The target, a HIT domain-containing protein from Alteromonadaceae: MSSPDHGFVLHPCLEADSVFVCRLALCQVRLSLDANYPWLLLIPELSNLKELHHMSHKQQQLLTKESQILATAIENCFEPDKLNIASLGNVVPQLHVHHIARYTSDLAWPAPVWGHSPAGVYNEEVLEKRIEHINQHILETRKGL

The starting design, a 63-residue minibinder: VKKYDLDQPIFMIEQVGEAAKIVIRLLKRAEAAGGPSPELRRKILRYIRMAMRILKEVDESLQ

The two are predicted to dock like this:
């Protein structure tokens, strides 16, 4: 009863547009189904959470640590030129923090990915391999931190 | 930390638990639908394979 996760429900759009990768202490990690970019979502499993600053100080510290784990794993897994890390909640108000590997050669560079092109579609074999690959890097990165 | 730091194997087994929860939910969905569609079957197998990989890694790490 005291667990805040008792009432957490993943927003339907996040469930429809991404696939589960792993769960950390506070957040779940999901891979966006837009194949154009290696695009991960970090989602704190707290009920009714819309804004980062509504989290307790301790929860914000956990989020930052888990973002560090995810960002480091993305660097090692995808070797991007840059990471884009952002929260945009106008359509999906449930707090989710994007972590997007960007390349100077990618489709939207140098623009943000939002609104640039229709989502790419994963080949199933490629999707499965990417999920396994990033999952493995996250678990290893967490080990070292 | 002690010479036997088991934090990582415990964490990895917890990931197997998360994968199992997903598989259970998907199997229940398939049961309600009269069997898994090819897409649902692929999703179920994805998480079974993830769990198997993690279990193998934990097994090797405890050798």
């Amino acid at each position: 009863m005291s667990s805040p996760d008792h009432g957490f429900v993943l927003h339907p759009c996040l469930e429809a547009d991404s696939v589960f990768v792993c769960r950390l202490a506070l957040c779940q990690v999901r891979l966006s189904l837009d194949a154009n970019y290696p695009w991960l979502l970090l989602i704190p499993e707290l009920s009714n959470l819309k804004e980062l600053h509504h989290m307790s100080h301790k929860q914000q510290q956990l989020l930052t640590k888990e973002s560090q784990i995810l960002a480091t794993a993305i660097e090692n897994c995808f070797e991007p030129d840059k990471l884009n890390i952002a929260s945009l909640g106008n359509v999906v108000p449930q707090l989710h923090v994007h972590h997007i590997a960007r390349y100077t050669s990618d489709l939207a560079w140098p623009a943000p990915v939002w609104g640039h092109s229709p989502a790419g579609v994963y080949n199933e074999e490629v999707l499965e391999k990417r999920i396994e690959h990033i999952n493995q890097h996250i678990l290893e990165t967490r080990k070292g931190l | 930390v002690k010479k036997y730091d088991l934090d990582q194997p415990i964490f990895m087994i917890e990931q197997v638990g998360e994968a199992a929860k997903i598989v259970i939910r998907l199997l229940k969905r398939a049961e309600a639908a009269g069997g898994p569609s090819p897409e649902l079957r692929r999703k179920i197998l994805r998480y079974i394979r993830m769990a198997m990989r993690i279990l193998k890694e934990v097994d090797e790490s405890l050798q």

The site spanned two kinds of target surface. A strand segment presented Val19, Phe20, Val21, Cys22 and Arg23, with Glu15 and Leu24 nearby. A helix running from Glu124 to Lys143 mixed acidic residues (Glu124, Glu128, Glu132), nonpolar ones (Ile131, Leu139) and a basic end (Arg142, Lys143). The binder laid two helices across this surface, the first reaching from the basic end to the strand and the second following the acidic stretch.

All structures and binding outcomes here were computed, and none was measured. Each mutant carried one substitution in the binder and was compared with the working design, the best one found up to that point.

Arg46→Asp was predicted to destabilize the complex severely. Arg46, in the binder's second helix, had formed a salt bridge with the target's Glu124 and rested against Ile131. The mutant could not be docked with confidence. Aspartate is short and negative, so it probably gave up the nonpolar contact while turning attraction into repulsion.

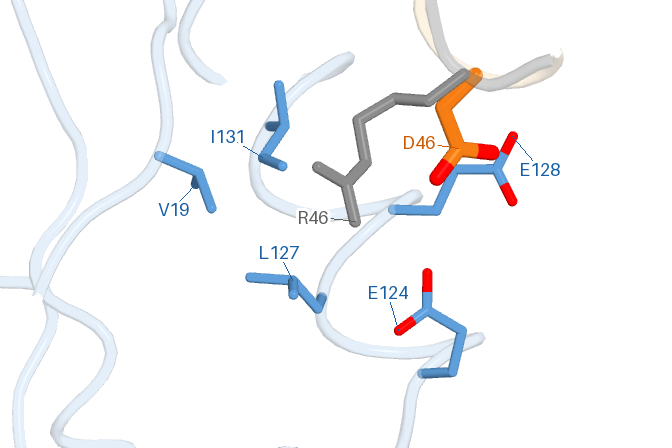
Arg46→Asp overlaid on the earlier pose near target Glu124, Glu128 and Ile131, with the old side chain in gray, the new one in orange and target residues in blue. These views use one predicted model apiece and draw its polar contacts as dashes; the discussion ignores those that don't recur across predictions.

With Ile54→Val, the modelled interaction got much weaker. Ile54, further along the same helix, had touched the target's Leu139, and the valine mutant had no reliable placement. Valine is only one carbon smaller, which suggests that this hydrophobic contact depended on reach, although the contacts alone hardly explain so large a drop.

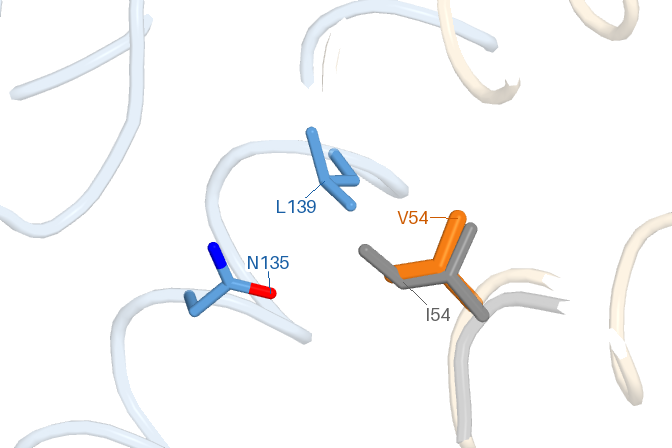
Ile54→Val, with target Asn135 and Leu139.

Asp7→Glu left the score essentially unchanged. Either acid, at the start of the binder's first helix, paired with the target's Arg142, and the mutant also brought binder Met12 against target Leu139. The salt bridge apparently tolerated the extra length. Asp7 was retained.

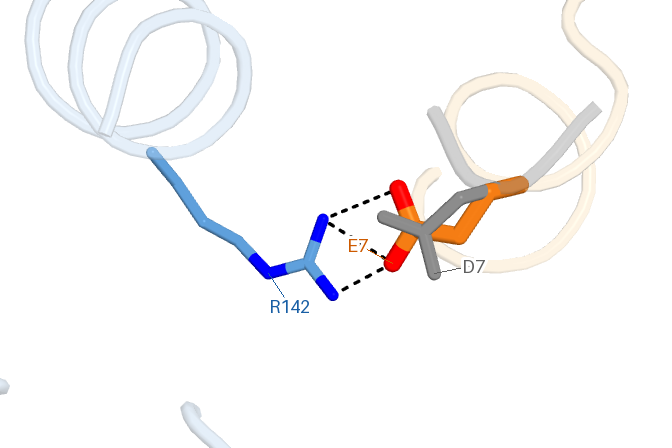
Asp7→Glu, with target Arg142.

Met50→Glu was far inferior by the score. Met50 sat in the middle of the second helix against the target's Asn135, and without it the prediction found no trustworthy binding mode. A carboxylate is costly to bury, and this one would probably have lain close to the target's nonpolar Ile131 and acidic Glu132.

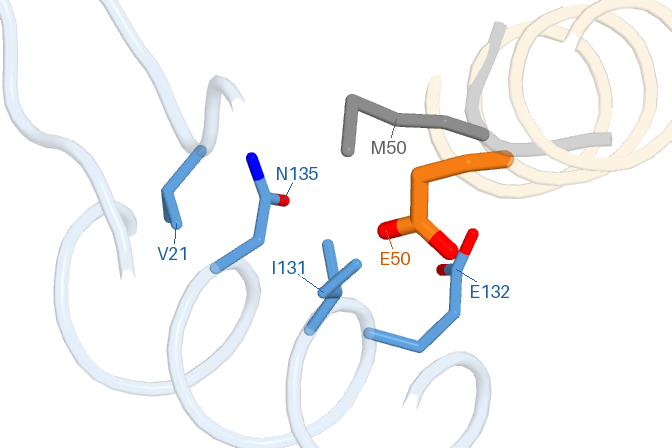
Met50→Glu overlaid on the earlier pose, with target Val21, Ile131, Glu132 and Asn135.

Met50→Thr also made the modelled interaction much weaker, again leaving the binder's placement uncertain. Threonine is neutral, so charge could not be the whole problem at this position. Being short, branched and polar, it likely could not fill the space that methionine had occupied beside the target's Asn135.

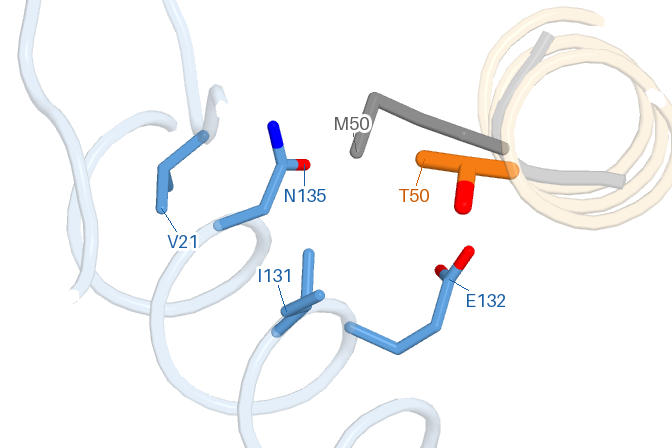
Met50→Thr overlaid on the earlier pose, with target Val21, Ile131, Glu132 and Asn135.

Glu18→Lys was predicted to destabilize the complex greatly. From the first helix, Glu18 had lain against the target's Phe20 and Arg23. No dependable complex emerged for the mutant, plausibly because lysine put a positive charge next to that arginine. The starting sequence remained the working design.

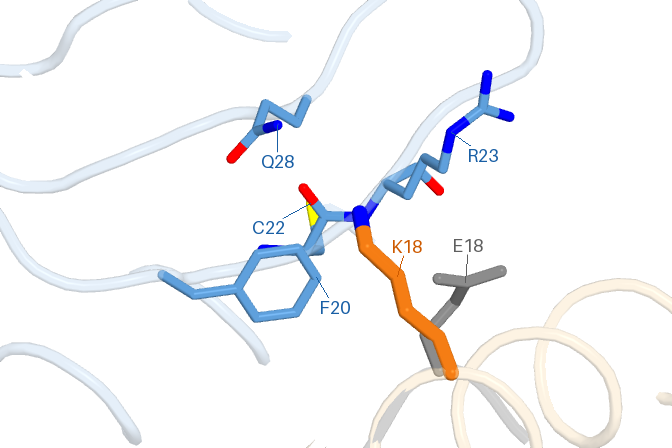
Glu18→Lys overlaid on the earlier pose, with target Phe20, Cys22, Arg23 and Gln28.

Under Glu57→Lys, the modelled interaction got stronger. Near the end of the second helix, Glu57 had only grazed the target's Gln136, and lysine made similarly faint contact with Gln136 and Glu132. Elsewhere, binder Met12 met target Leu139, binder Arg29 paired with target Glu15, and binder Met50 reached target Phe20. The binder's Arg46 lost touch with Ile131, and its Arg53 lost a hydrogen bond to Asn135. With so little direct contact, the benefit may have come from removing a negative charge near the acidic target helix. Lys57 was carried forward.

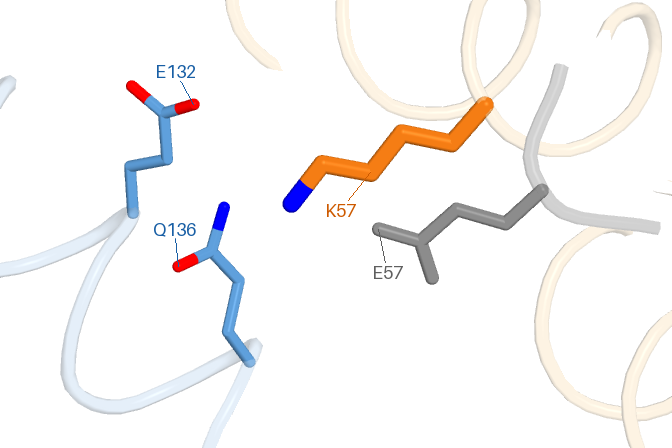
Glu57→Lys, with target Glu132 and Gln136.

Gln8→Glu proved superior by the score. In the first helix, Gln8 had made hydrogen bonds to the target's Arg142 and the backbone of Leu139. Glutamate instead leaned on Leu139 and formed a salt bridge with Lys143, so an acid seemed well matched to this basic end of the site. The binder's Arg53 and Lys57 also gained salt bridges, to target Glu128 and Glu132 respectively. Glu8 joined the working design.

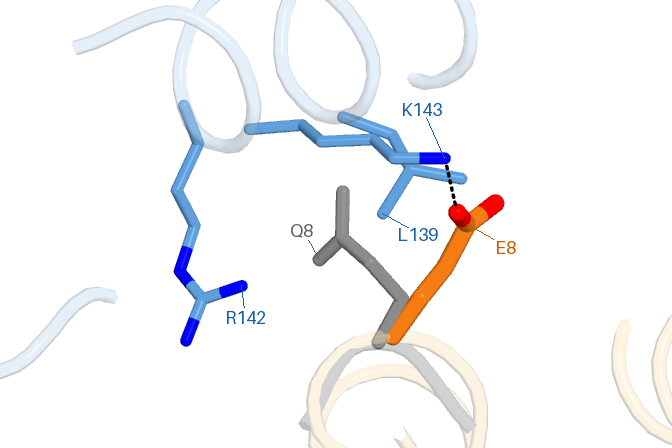
Gln8→Glu, with target Leu139, Arg142 and Lys143.

Glu18→Trp made no appreciable difference to predicted binding. By this stage Glu18 had a salt bridge with the target's Arg23, as well as lying against it and Phe20. Tryptophan covered both residues without the charge pairing, while binder Tyr47 lost contact with target Val19. The broad ring may have made up for the missing salt bridge. Glu18 stayed.

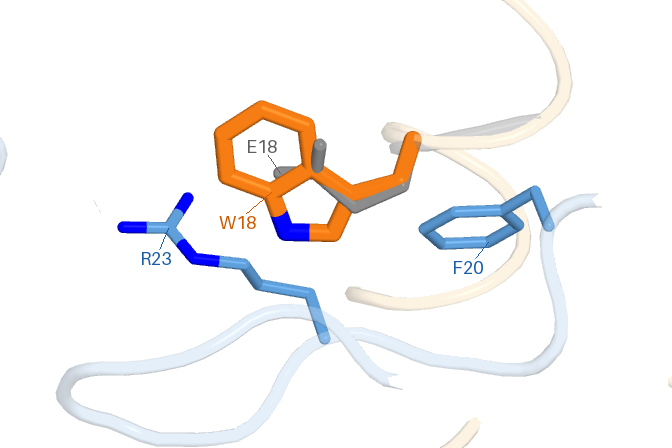
Glu18→Trp, with target Phe20 and Arg23.

Ala19→Ile was predicted to stabilize the complex. Alanine, in the first helix, had made no consistent contact with the target. Isoleucine reached the target's Phe20, and binder Met50 gained contact with target Ile131. The larger hydrocarbon side chain probably filled unused space beside the aromatic ring and buried more nonpolar surface. The substitution was kept.

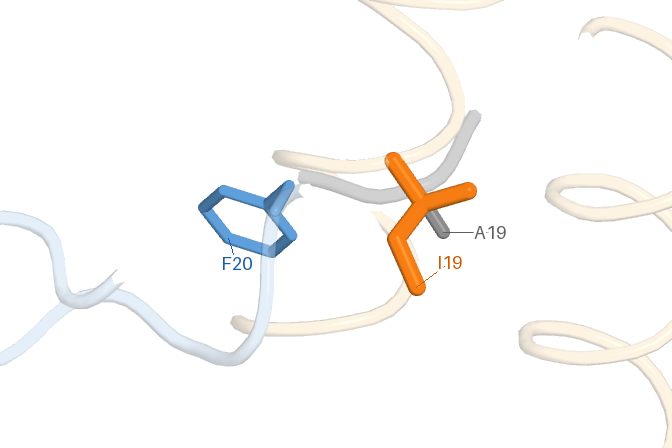
Ala19→Ile, with target Phe20.

Pro9→Leu strengthened the modelled interaction. Neither residue touched the target consistently, and the changes appeared mainly at the binder's N-terminal loop. There Lys2 formed a salt bridge with target Glu140, while Tyr4 made a hydrogen bond to target Gln136 and settled against Leu139. Binder Arg42 meanwhile left target Glu124. Proline restricts the backbone and cannot donate a helical hydrogen bond, so replacing it may have reshaped the start of the first helix and let the loop approach the target. Leu9 entered the working design.

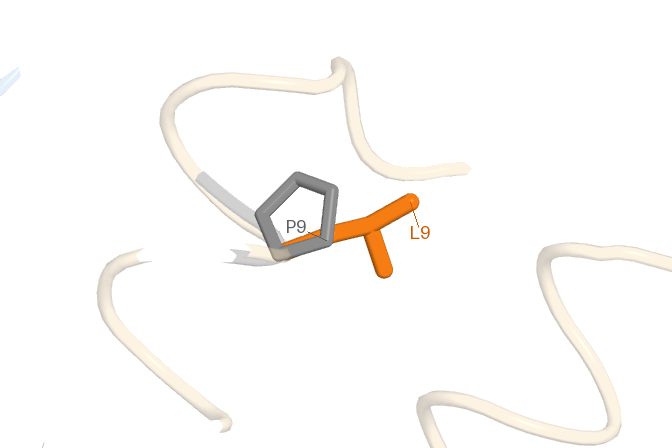
Pro9→Leu, with no target residue close enough to be drawn.

Arg29→Lys scored about level with the working design and was not adopted. Arg29, late in the first helix, had paired with the target's Glu15, whereas lysine held no lasting contact. That salt bridge, at the edge of the site, seemed to contribute little.

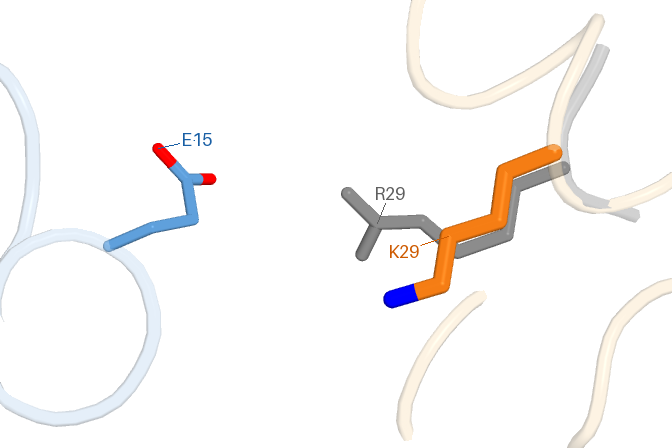
Arg29→Lys, with target Glu15.

With Met50→Gln, the modelled interaction got weaker. Methionine had by now been nestling against the target's Phe20 and Ile131. Glutamine traded those contacts for a hydrogen bond to the backbone of target Val21. Binder Lys2 lost its salt bridge to Glu140, binder Tyr4 its hydrogen bond to Gln136, and binder Tyr47 its contact with Val19. Glutamine is nearly as long as methionine, so together with the glutamate and threonine mutants it pointed to a need for nonpolar character. Met50 was retained.

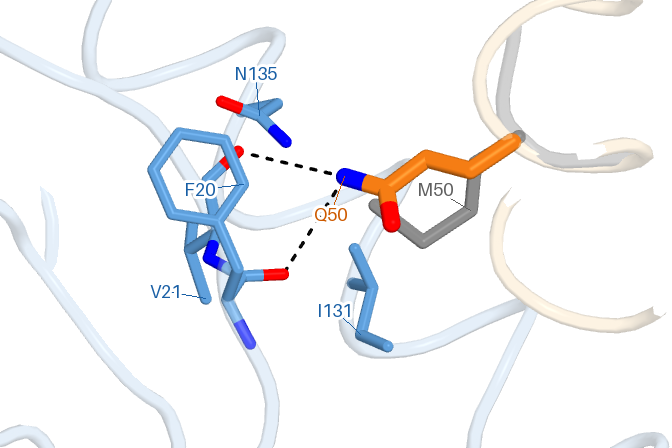
Met50→Gln, with target Phe20, Val21, Ile131 and Asn135.

Arg53→Thr was predicted to leave the complex about as stable as before. Arginine, in the second helix, had lain along the target's Glu128 and formed a salt bridge with it, while threonine simply touched Glu132. Other basic residues on that helix may have supplied enough complementary charge. The working design kept Arg53.

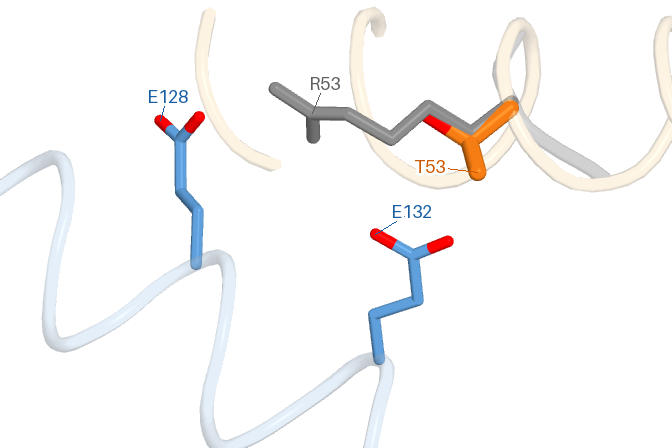
Arg53→Thr, with target Glu128 and Glu132.

Arg29→Asn had no clear effect on the score and was set aside. The salt bridge to the target's Glu15 disappeared, and binder Met50 picked up a contact with target Val21. Since a neutral residue did about as well as arginine or lysine, charge appeared optional here.

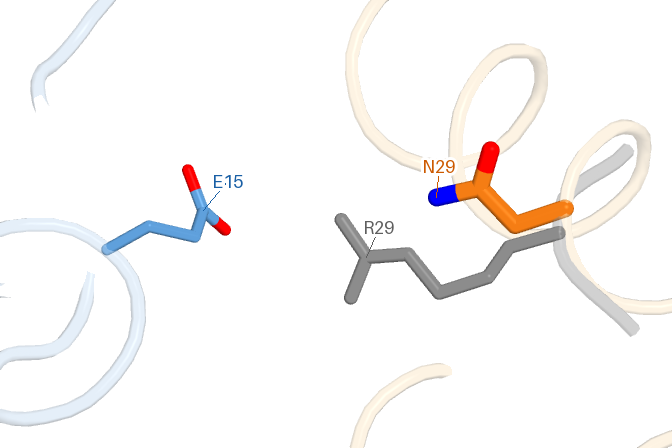
Arg29→Asn, with target Glu15.

After Ile22→Leu, the modelled interaction held steady. Both isomers reached from the first helix to the target's Phe20. Binder Met50 gained contact with target Val21, while the binder's Lys43 lost a salt bridge to Glu15 and its Arg53 no longer lay along Glu128. The ring seemed to accept either branching pattern, and Ile22 stayed.

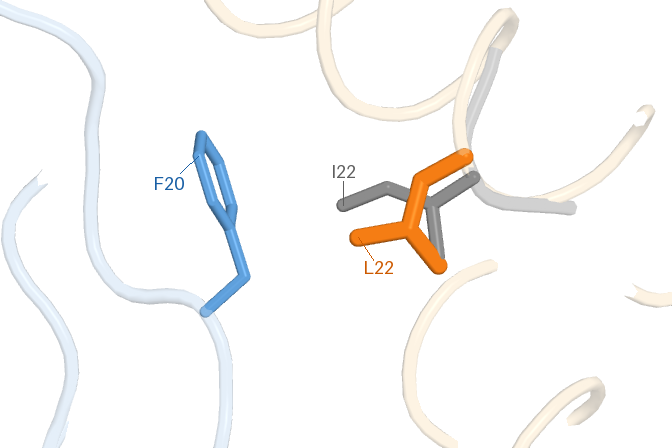
Ile22→Leu, with target Phe20.

Lys57→Ser was neither superior nor inferior by the score. Serine gave up the salt bridge to the target's Glu132 and made no regular contact of its own, and binder Tyr4 lost its hydrogen bond to target Gln136. This supported the inference that the earlier gain at position 57 owed more to removing glutamate than to adding lysine. Lys57 remained in place.

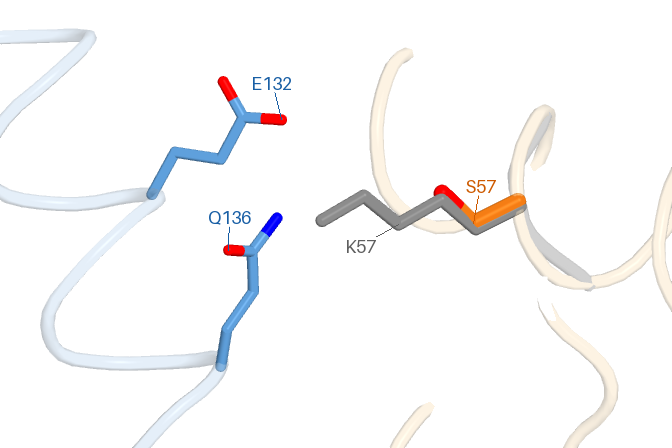
Lys57→Ser, with target Glu132 and Gln136.

Glu18→Ala was predicted to destabilize the complex and was discarded. Alanine scarcely reached the target's Phe20 and Arg23, which glutamate had covered. The binder's N-terminal loop also let go, as Lys2 lost target Glu140 and Tyr4 lost target Gln136 and Leu139. Read with the tryptophan and lysine mutants, this suggested that position 18 needed a sizeable side chain without positive charge.

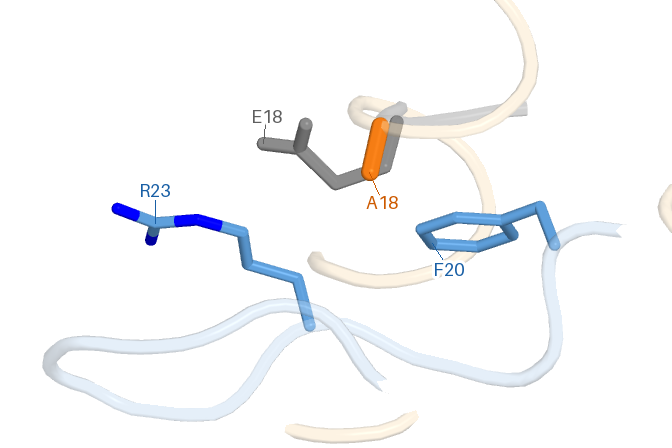
Glu18→Ala, with target Phe20 and Arg23.

The best design overall carried Gln8→Glu + Pro9→Leu + Ala19→Ile + Glu57→Lys. It was far superior to the start by the score, and its interface was predicted with confidence.

Its sequence: VKKYDLDELIFMIEQVGEIAKIVIRLLKRAEAAGGPSPELRRKILRYIRMAMRILKKVDESLQ

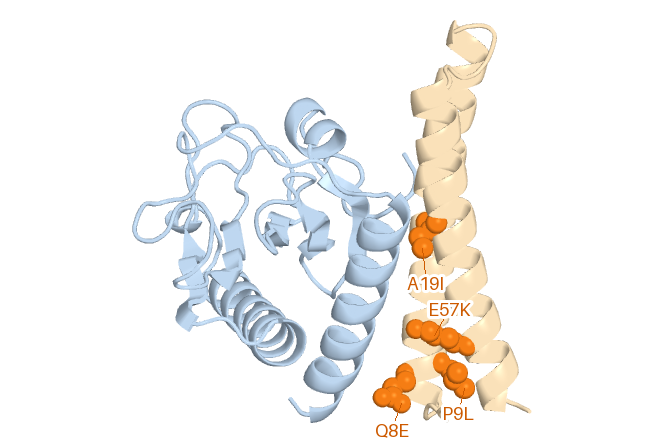
The whole final complex, with the target in pale blue, the binder in pale orange and the side chains that differ from the start as orange spheres.

For this target, the predictions favored nonpolar cover around its Phe20, supplied by the binder's Ile19, Met50, and isoleucine or leucine at 22. Binder Tyr47 joined that cluster, and Phe11 and Gln15 also met the target, though none of these was varied. Beside target Phe20 and Arg23, binder position 18 did best with glutamate or tryptophan. Isoleucine was preferred to valine at 54, and leucine to proline at 9, the latter apparently helping the N-terminal loop engage.

The favored charges mirrored the target helix: acids at binder positions 7 and 8 for target Arg142 and Lys143, and arginine at 46 for target Glu124. The salt bridges from binder positions 29, 53 and 57 could each be given up with little predicted cost. The choices to avoid, by these predictions, were polar residues at 50, lysine or alanine at 18, a shorter side chain at 54, and acids at 46 or 57 facing the target's glutamates.